Reading a minibinder's interface with an S-protein homolog

The target is an S-protein homolog from the tree Handroanthus impetiginosus, possibly a single domain of it. Its site is a surface of strands rich in aromatic and aliphatic side chains, bordered by more polar loops.

Target sequence: MAHILKKSVLFFLLYQFFFLQPMAKKCFLTDRFEVHVLNALPPNSPPLFAHCASGDDDLGNRTLSYPNQEFHWSFCESILHNTFFFCTLSWGPKHTYLIAYKSGWNSKCPSFVCTFAAKTDGIYFSGEIPVALKKVINW

The starting binder, 77 residues long: MEYKEKLTAEDLANYQIIGLLEHRKDGNKEIIIFAAKNEDGEKVAFRFKIDDDDEDSEFGSNLEIYIIPFEEYLKKK

Predicted starting complex, target first:
């Protein structure tokens, strides 16, 4: 009797787990990556403008007005190894292009999270958790 | 059509990427071409060239980007 109740509770908990979680978070045959773009500028700075896209996804224009604001997105690595995300970043008169992800970046983002932070002197990157930012682009 | 080496977010804000046209290697360069359109429906091709031999280009700091009218892109195919 207790054994039967335990199995029913386990089935119910597994059902809740599968039913309550977003089904779209798993990738078929590839890894899922997440990319973050963070405003790490001082207070009272101009807004950071960002536009990120790949051939499959245009993420639209984003405005990050305050320190520590961010946006992020996730995607499945292409089975054909042809994933490419780029961004343009603008801060007042400063602008740059940014390659935000390219196939093969398991090596740069071993955590499967790639973080970019805009600072006054350039763009910083970390592929680790906890984040360990290093400068990769001058403005 | 003018070619631009560094586009602002304003330039990209005027266009929506609508598809991947090409992704290939050409010698030591990686070539990526997207189709894009503006709010008026005018189509362009964005061409990115990434130099595999340039360690400073890993994140796009010296990325060369060209914009051409989509009709001109089709003539070159």

The structures and binding outcomes here are all predictions, with no measured affinities behind them. Each step makes one or two swaps in the parent, the best design so far, and is compared with it. Swaps carry forward only if they improve on the parent.

We begin with I to S at position 18 and F to V at position 34, and the predicted effect is negative. Binder residue 18 only grazes the target's G55 either way. The strand residue F34 lies against the target's S54, G55, F84 and F86, whereas valine just brushes G55. Losing that aromatic cover may be the cost, though the swaps are not separated.

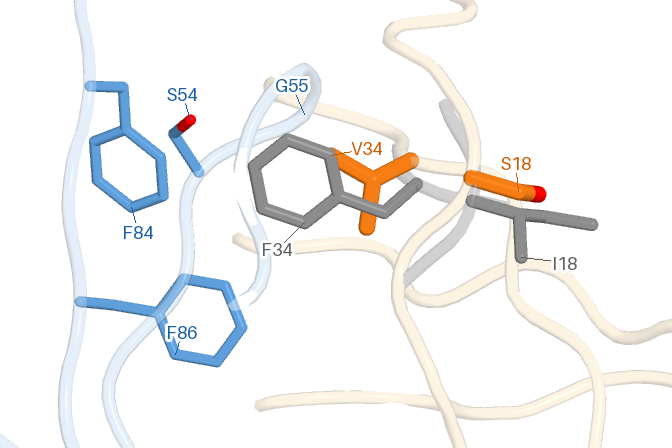
F to V at 34 and I to S at 18 near target S54, G55, F84 and F86, with old side chains gray, new ones orange and target residues blue. Throughout, dashed lines are the polar contacts of just the one model drawn; the text follows the consensus of the predictions, so the two can differ.

Next come A to L at position 9 and L to K at position 63, also with a negative predicted effect. From the binder's helix, L9 reaches the target's H95, T96 and Y97. The loop residue K63 still meets target Y97, but binder L7 loses its backbone hydrogen bond there. Extra contact alone does not ensure improvement.

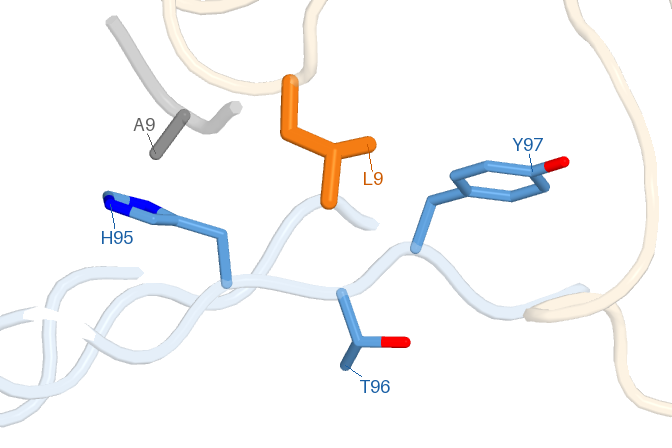
A to L at 9 by target H95, T96 and Y97, with the old binder overlaid on the new pose.

For F to T at position 34 with I to Y at position 50, the predicted effect is negative. The binder's loop tyrosine keeps isoleucine's contacts with target F84 and I99 and adds K102. Threonine, like valine, leaves the target's F84 and F86, which may outweigh that addition.

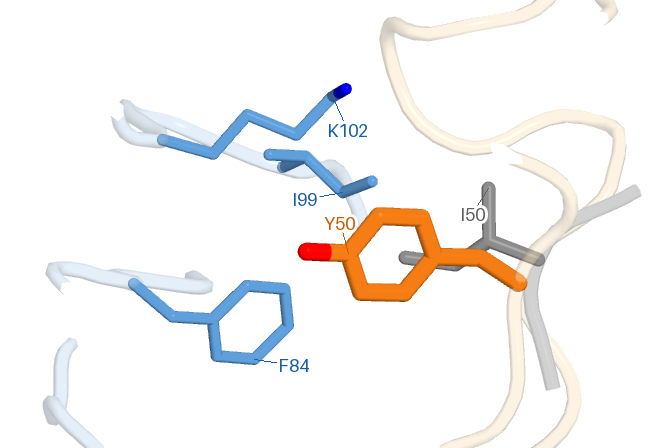
I to Y at 50 beside target F84, I99 and K102.

Pairing F to T at position 48 with F to Y at position 59 has a neutral predicted effect. Binder Y59 preserves the backbone hydrogen bond to target I99 and the fit among W105, K108, F116, F125, V136 and I137. Binder T48 lets go of target F84 and F86, but binder I65 now touches F86, perhaps compensating.

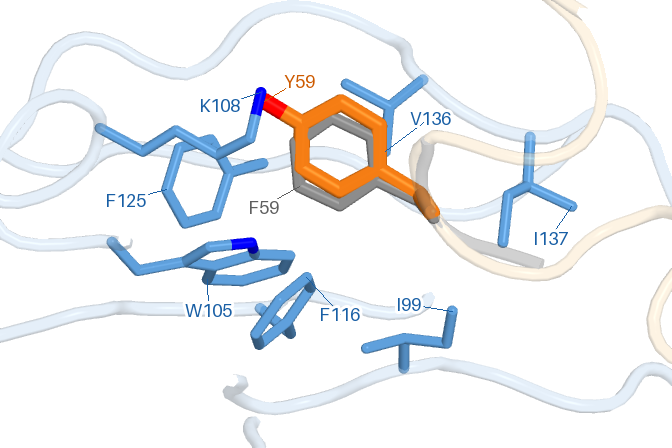
F to Y at 59 among target I99, W105, K108, F116, F125, V136 and I137.

With E to F at position 5 and Q to F at position 16, the prediction hardly moves. Binder residue 5 makes no lasting contact in either form. Residue 16 still rests against the target's D58, a charged neighbour that probably offers a nonpolar ring little.

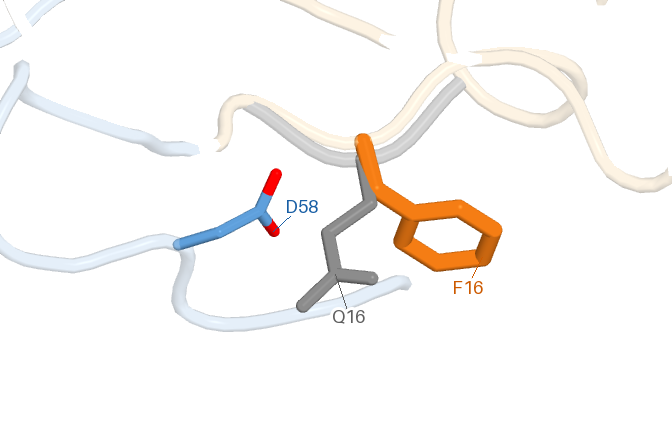
Q to F at 16 beside target D58.

G to N at position 19 and E to L at position 58 together have a negative predicted effect. Binder residue 19 stays at the fringe of target G55. Binder L58 still touches the target's K108 but cannot form glutamate's salt bridge. That loss may matter, as may replacing a flexible glycine.

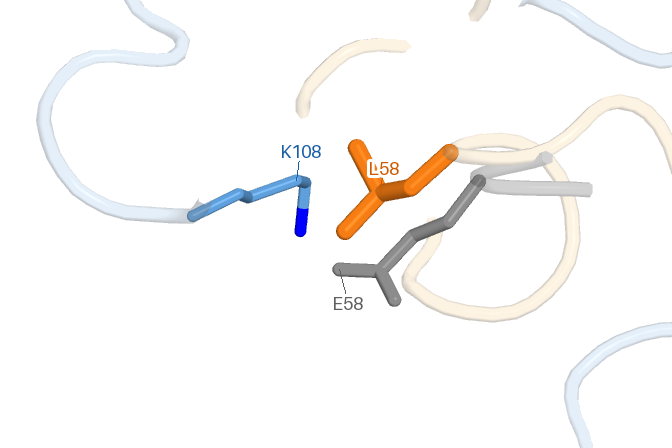
E to L at 58 beside target K108.

F to A at position 34, made alone, has a large negative predicted effect. The binder's remaining methyl group has no steady hold on target S54, G55, F84 or F86. This isolates the position and suggests that the ring supplies important packing.

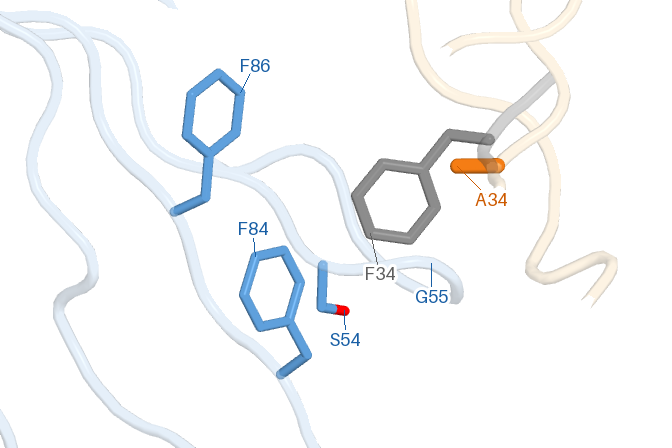
F to A at 34 facing target S54, G55, F84 and F86.

The predicted effect of A to V at position 9 plus I to L at position 17 is negative. Binder V9 reaches target H95, T96 and Y97. Binder L17 keeps target A53 and F86 but loses the backbone hydrogen bond to D58. Leucine lacks isoleucine's branch near the backbone and may suit this strand less well.

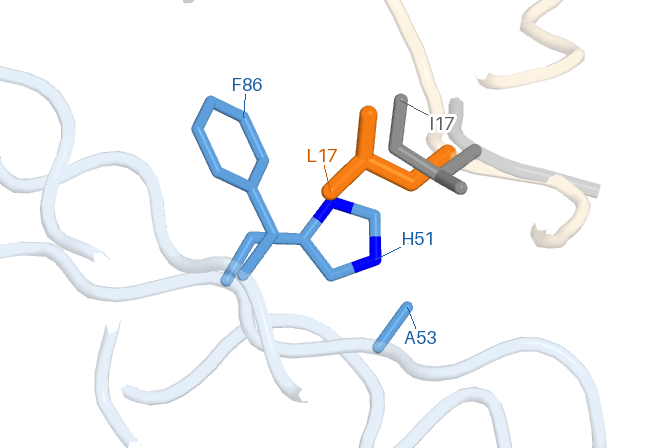
I to L at 17 near target H51, A53 and F86, with the old binder overlaid on the new pose.

A single swap, F to Y at position 48, gives a negative predicted effect. The new ring retains target F86 but leaves F84, and binder I17 loses F86. The added hydroxyl may disturb this nonpolar cluster. Since threonine was tolerated here in a pair, lost contact alone is an incomplete explanation.

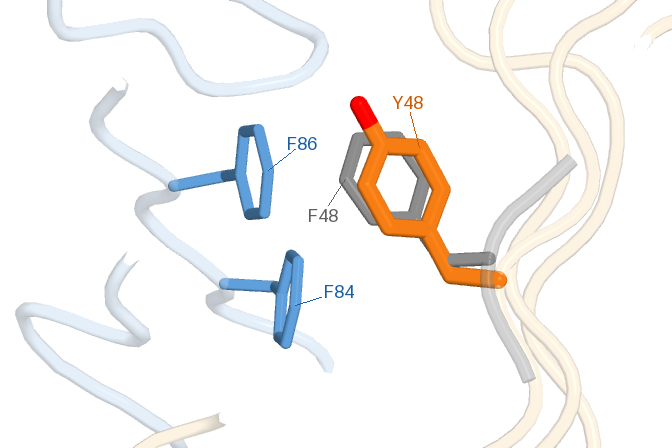
F to Y at 48 beside target F84 and F86.

L to Q at position 7 with F to Q at position 34 proves neutral in the prediction. Binder Q7 keeps the backbone hydrogen bond to target Y97, as a main-chain interaction can. Binder Q34 only skims target S54, G55 and F84, while binder L63 and I65 pick up F86 and I17 loses it. This rearrangement may offset the missing ring, so an aromatic at 34 is not an absolute requirement.

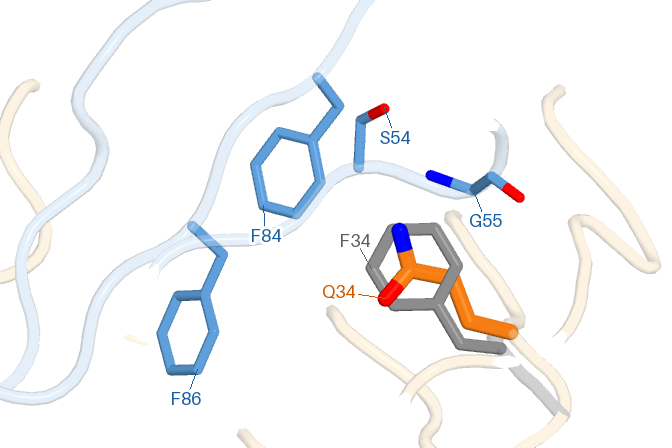
F to Q at 34 near target S54, G55, F84 and F86.

For I to G at position 32 and L to V at position 63, the predicted effect is strongly negative. Glycine removes the binder strand's contact with target F84, and valine trades packing against target Y97 for a backbone hydrogen bond. Binder L7 and I17 also lose their backbone bonds to target Y97 and D58. Both swaps remove nonpolar bulk, and glycine may loosen the strand, but neither can be blamed alone.

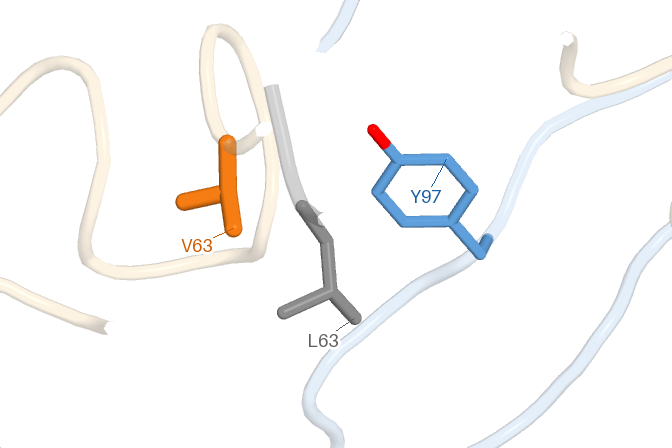
L to V at 63 beside target Y97.

L to I at position 20 leaves the prediction essentially unchanged. The binder's leucine only grazes target G55 and N82, and isoleucine only G55, so little seems to depend on this difference in shape.

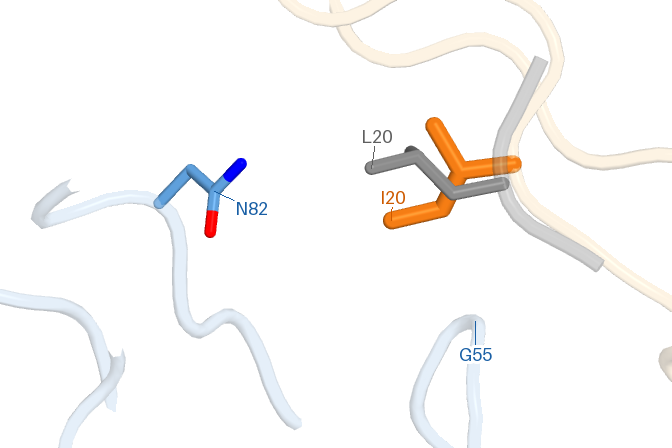
L to I at 20 near target G55 and N82.

T to S at position 8 and A to E at position 13 have a neutral predicted effect. Binder S8 gains a backbone hydrogen bond to target Y97, and binder E13 exchanges faint contact with target H51 and N61 for a hydrogen bond to S90. Such bonds may merely replace bonds to water.

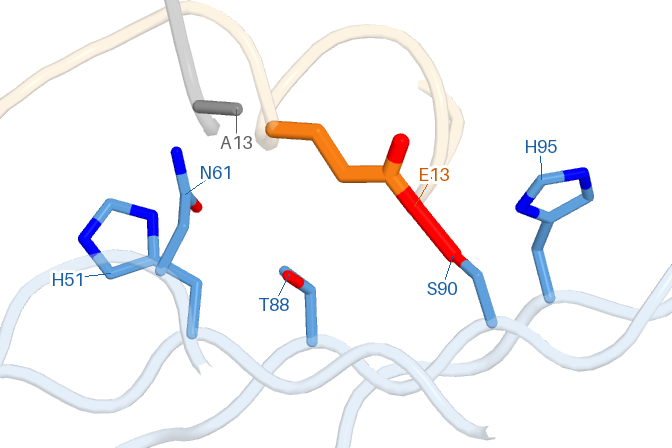
A to E at 13 near target H51, N61, T88, S90 and H95.

With F to W at position 34, the predicted effect is positive, and this design becomes the parent. Tryptophan keeps the target's S54, G55, F84 and F86 and extends to A53. Binder I17 and L20 settle against target G55, with L20 forming a backbone-to-backbone hydrogen bond. The broader ring plausibly covers this patch better, despite binder L7, L12 and Q16 losing contacts with target Y97, T88 and D58, respectively.

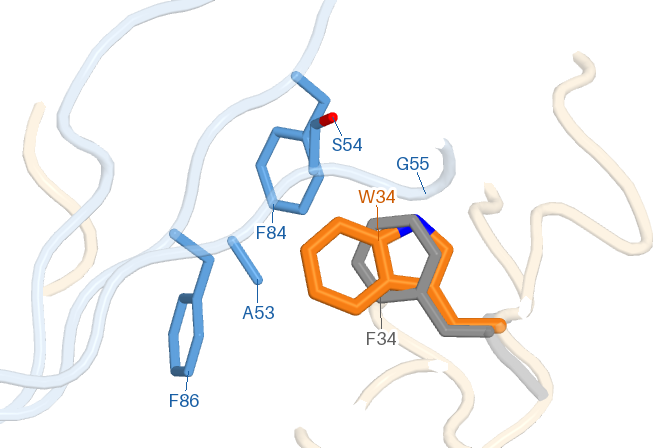
F to W at 34 against target A53, S54, G55, F84 and F86.

A to P at position 9 and L to T at position 12 give a positive predicted effect, and both pass into the new parent. Binder P9 retains the contacts with target H95, T96 and Y97 that alanine has in the W34 design. Binder T12 keeps target F86, adds T88 and Y97, and hydrogen-bonds to Y97. Binder L7 and T8 gain backbone bonds to that tyrosine, while L63 loses one. Proline may steady the start of the helix while threonine provides a compact polar fit, but the credit is shared.

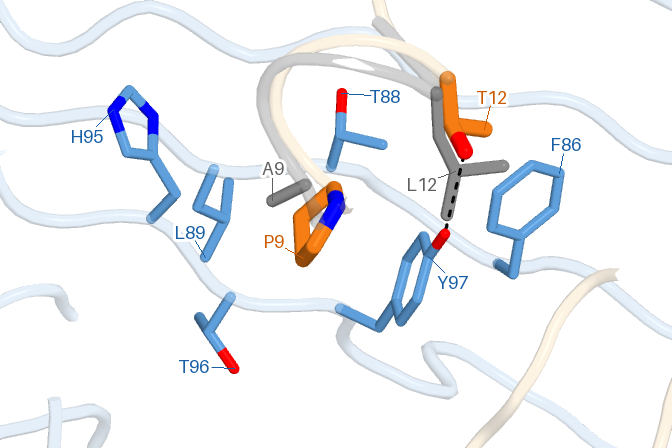
A to P at 9 and L to T at 12 beside target F86, T88, H95, T96 and Y97.

The predicted effect of L to I at position 63 is negative. Both side chains touch the target's F86 and Y97, but binder T12 loses F86. Branching closer to the backbone may disturb the packing around them.

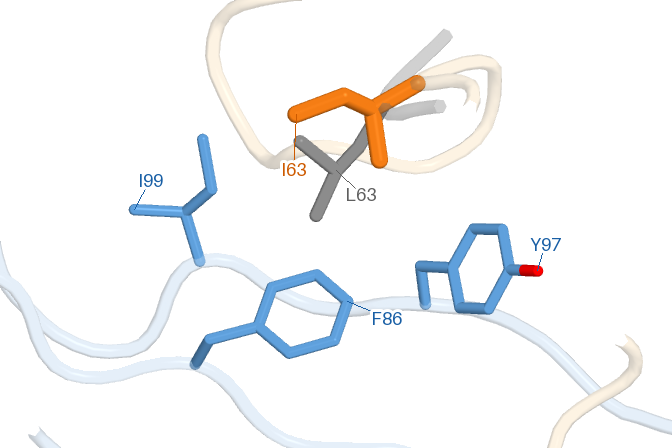
L to I at 63 near target F86, Y97 and I99.

I to V at position 17 makes no appreciable predicted difference. Valine gives up packing against target D58 but keeps the backbone hydrogen bond to it, along with A53 and G55. Unlike leucine, it shares isoleucine's branching, which may explain the tolerance.

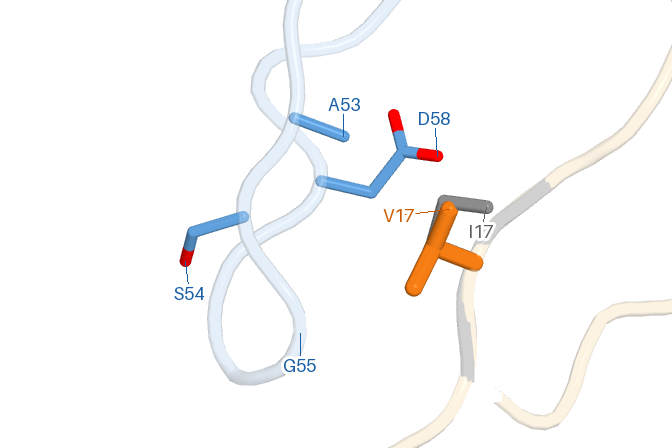
I to V at 17 near target A53, S54, G55 and D58.

E to Q at position 10 is neutral in its predicted effect. The binder's helix residue stays against target H95 and adds a hydrogen bond, so its negative charge appears dispensable.

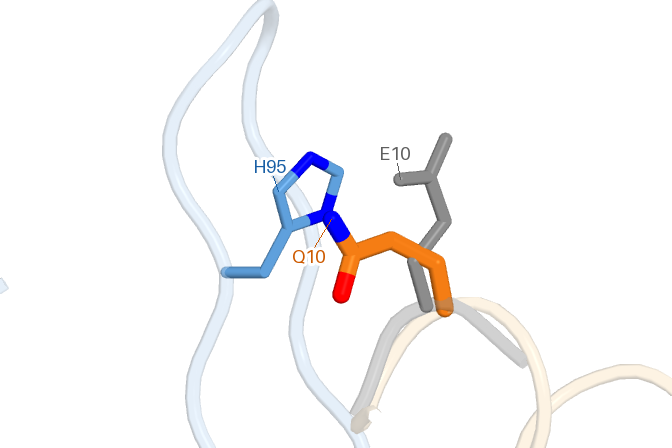
E to Q at 10 beside target H95.

For S to W at position 57, the predicted effect is neutral. The binder's serine has no stable contact, whereas tryptophan reaches target I99 and K102. However, binder I50 loses target F84 and I99, and binder E58 loses its salt bridge to target K108. The gains and losses may cancel.

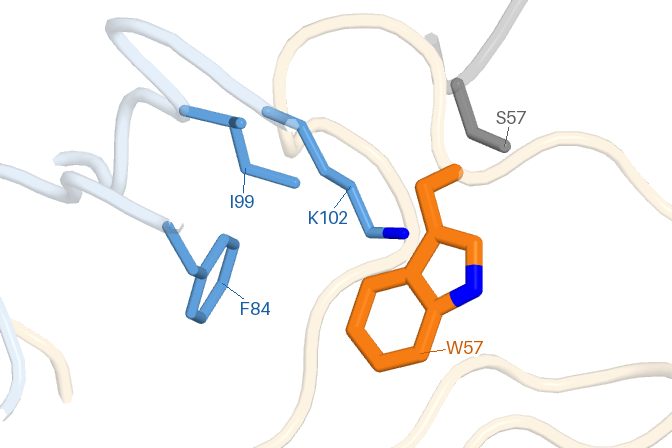
S to W at 57 near target F84, I99 and K102, with the old binder overlaid on the new pose.

The best design overall carries F to W at position 34, A to P at position 9 and L to T at position 12. It is predicted to be far better than the start, with a confidently modelled interface.

Final sequence: MEYKEKLTPEDTANYQIIGLLEHRKDGNKEIIIWAAKNEDGEKVAFRFKIDDDDEDSEFGSNLEIYIIPFEEYLKKK

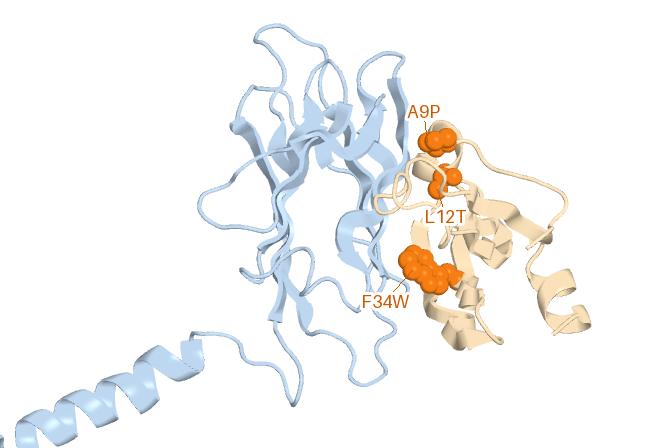
The final complex, with the target pale blue, the binder pale orange and the changed side chains as orange spheres.

The predictions favor a binder that covers the target's F84 and F86 with nonpolar side chains. The clearest preference is tryptophan at binder position 34, which also spans target A53 to G55, supported by binder I32, F48 and I50. Around target Y97, they favor the binder's P9 and T12 together, with leucine at 63. Isoleucine or valine at binder position 17 preserves the backbone bond to target D58. An aromatic at binder position 59 sits in the cluster around target W105, F116 and F125, although its removal is untested. Binder E30 and E58 complement target K102 and K108.

The predictions argue against alanine at binder position 34, tyrosine at 48 and isoleucine at 63. With less certainty, because the swaps come in pairs, they also disfavor valine or threonine at 34, glycine at 32, and leucine at 17 or 58. Extra bulk or hydrogen bonds at the margins bring little predicted benefit, especially when they displace existing contacts.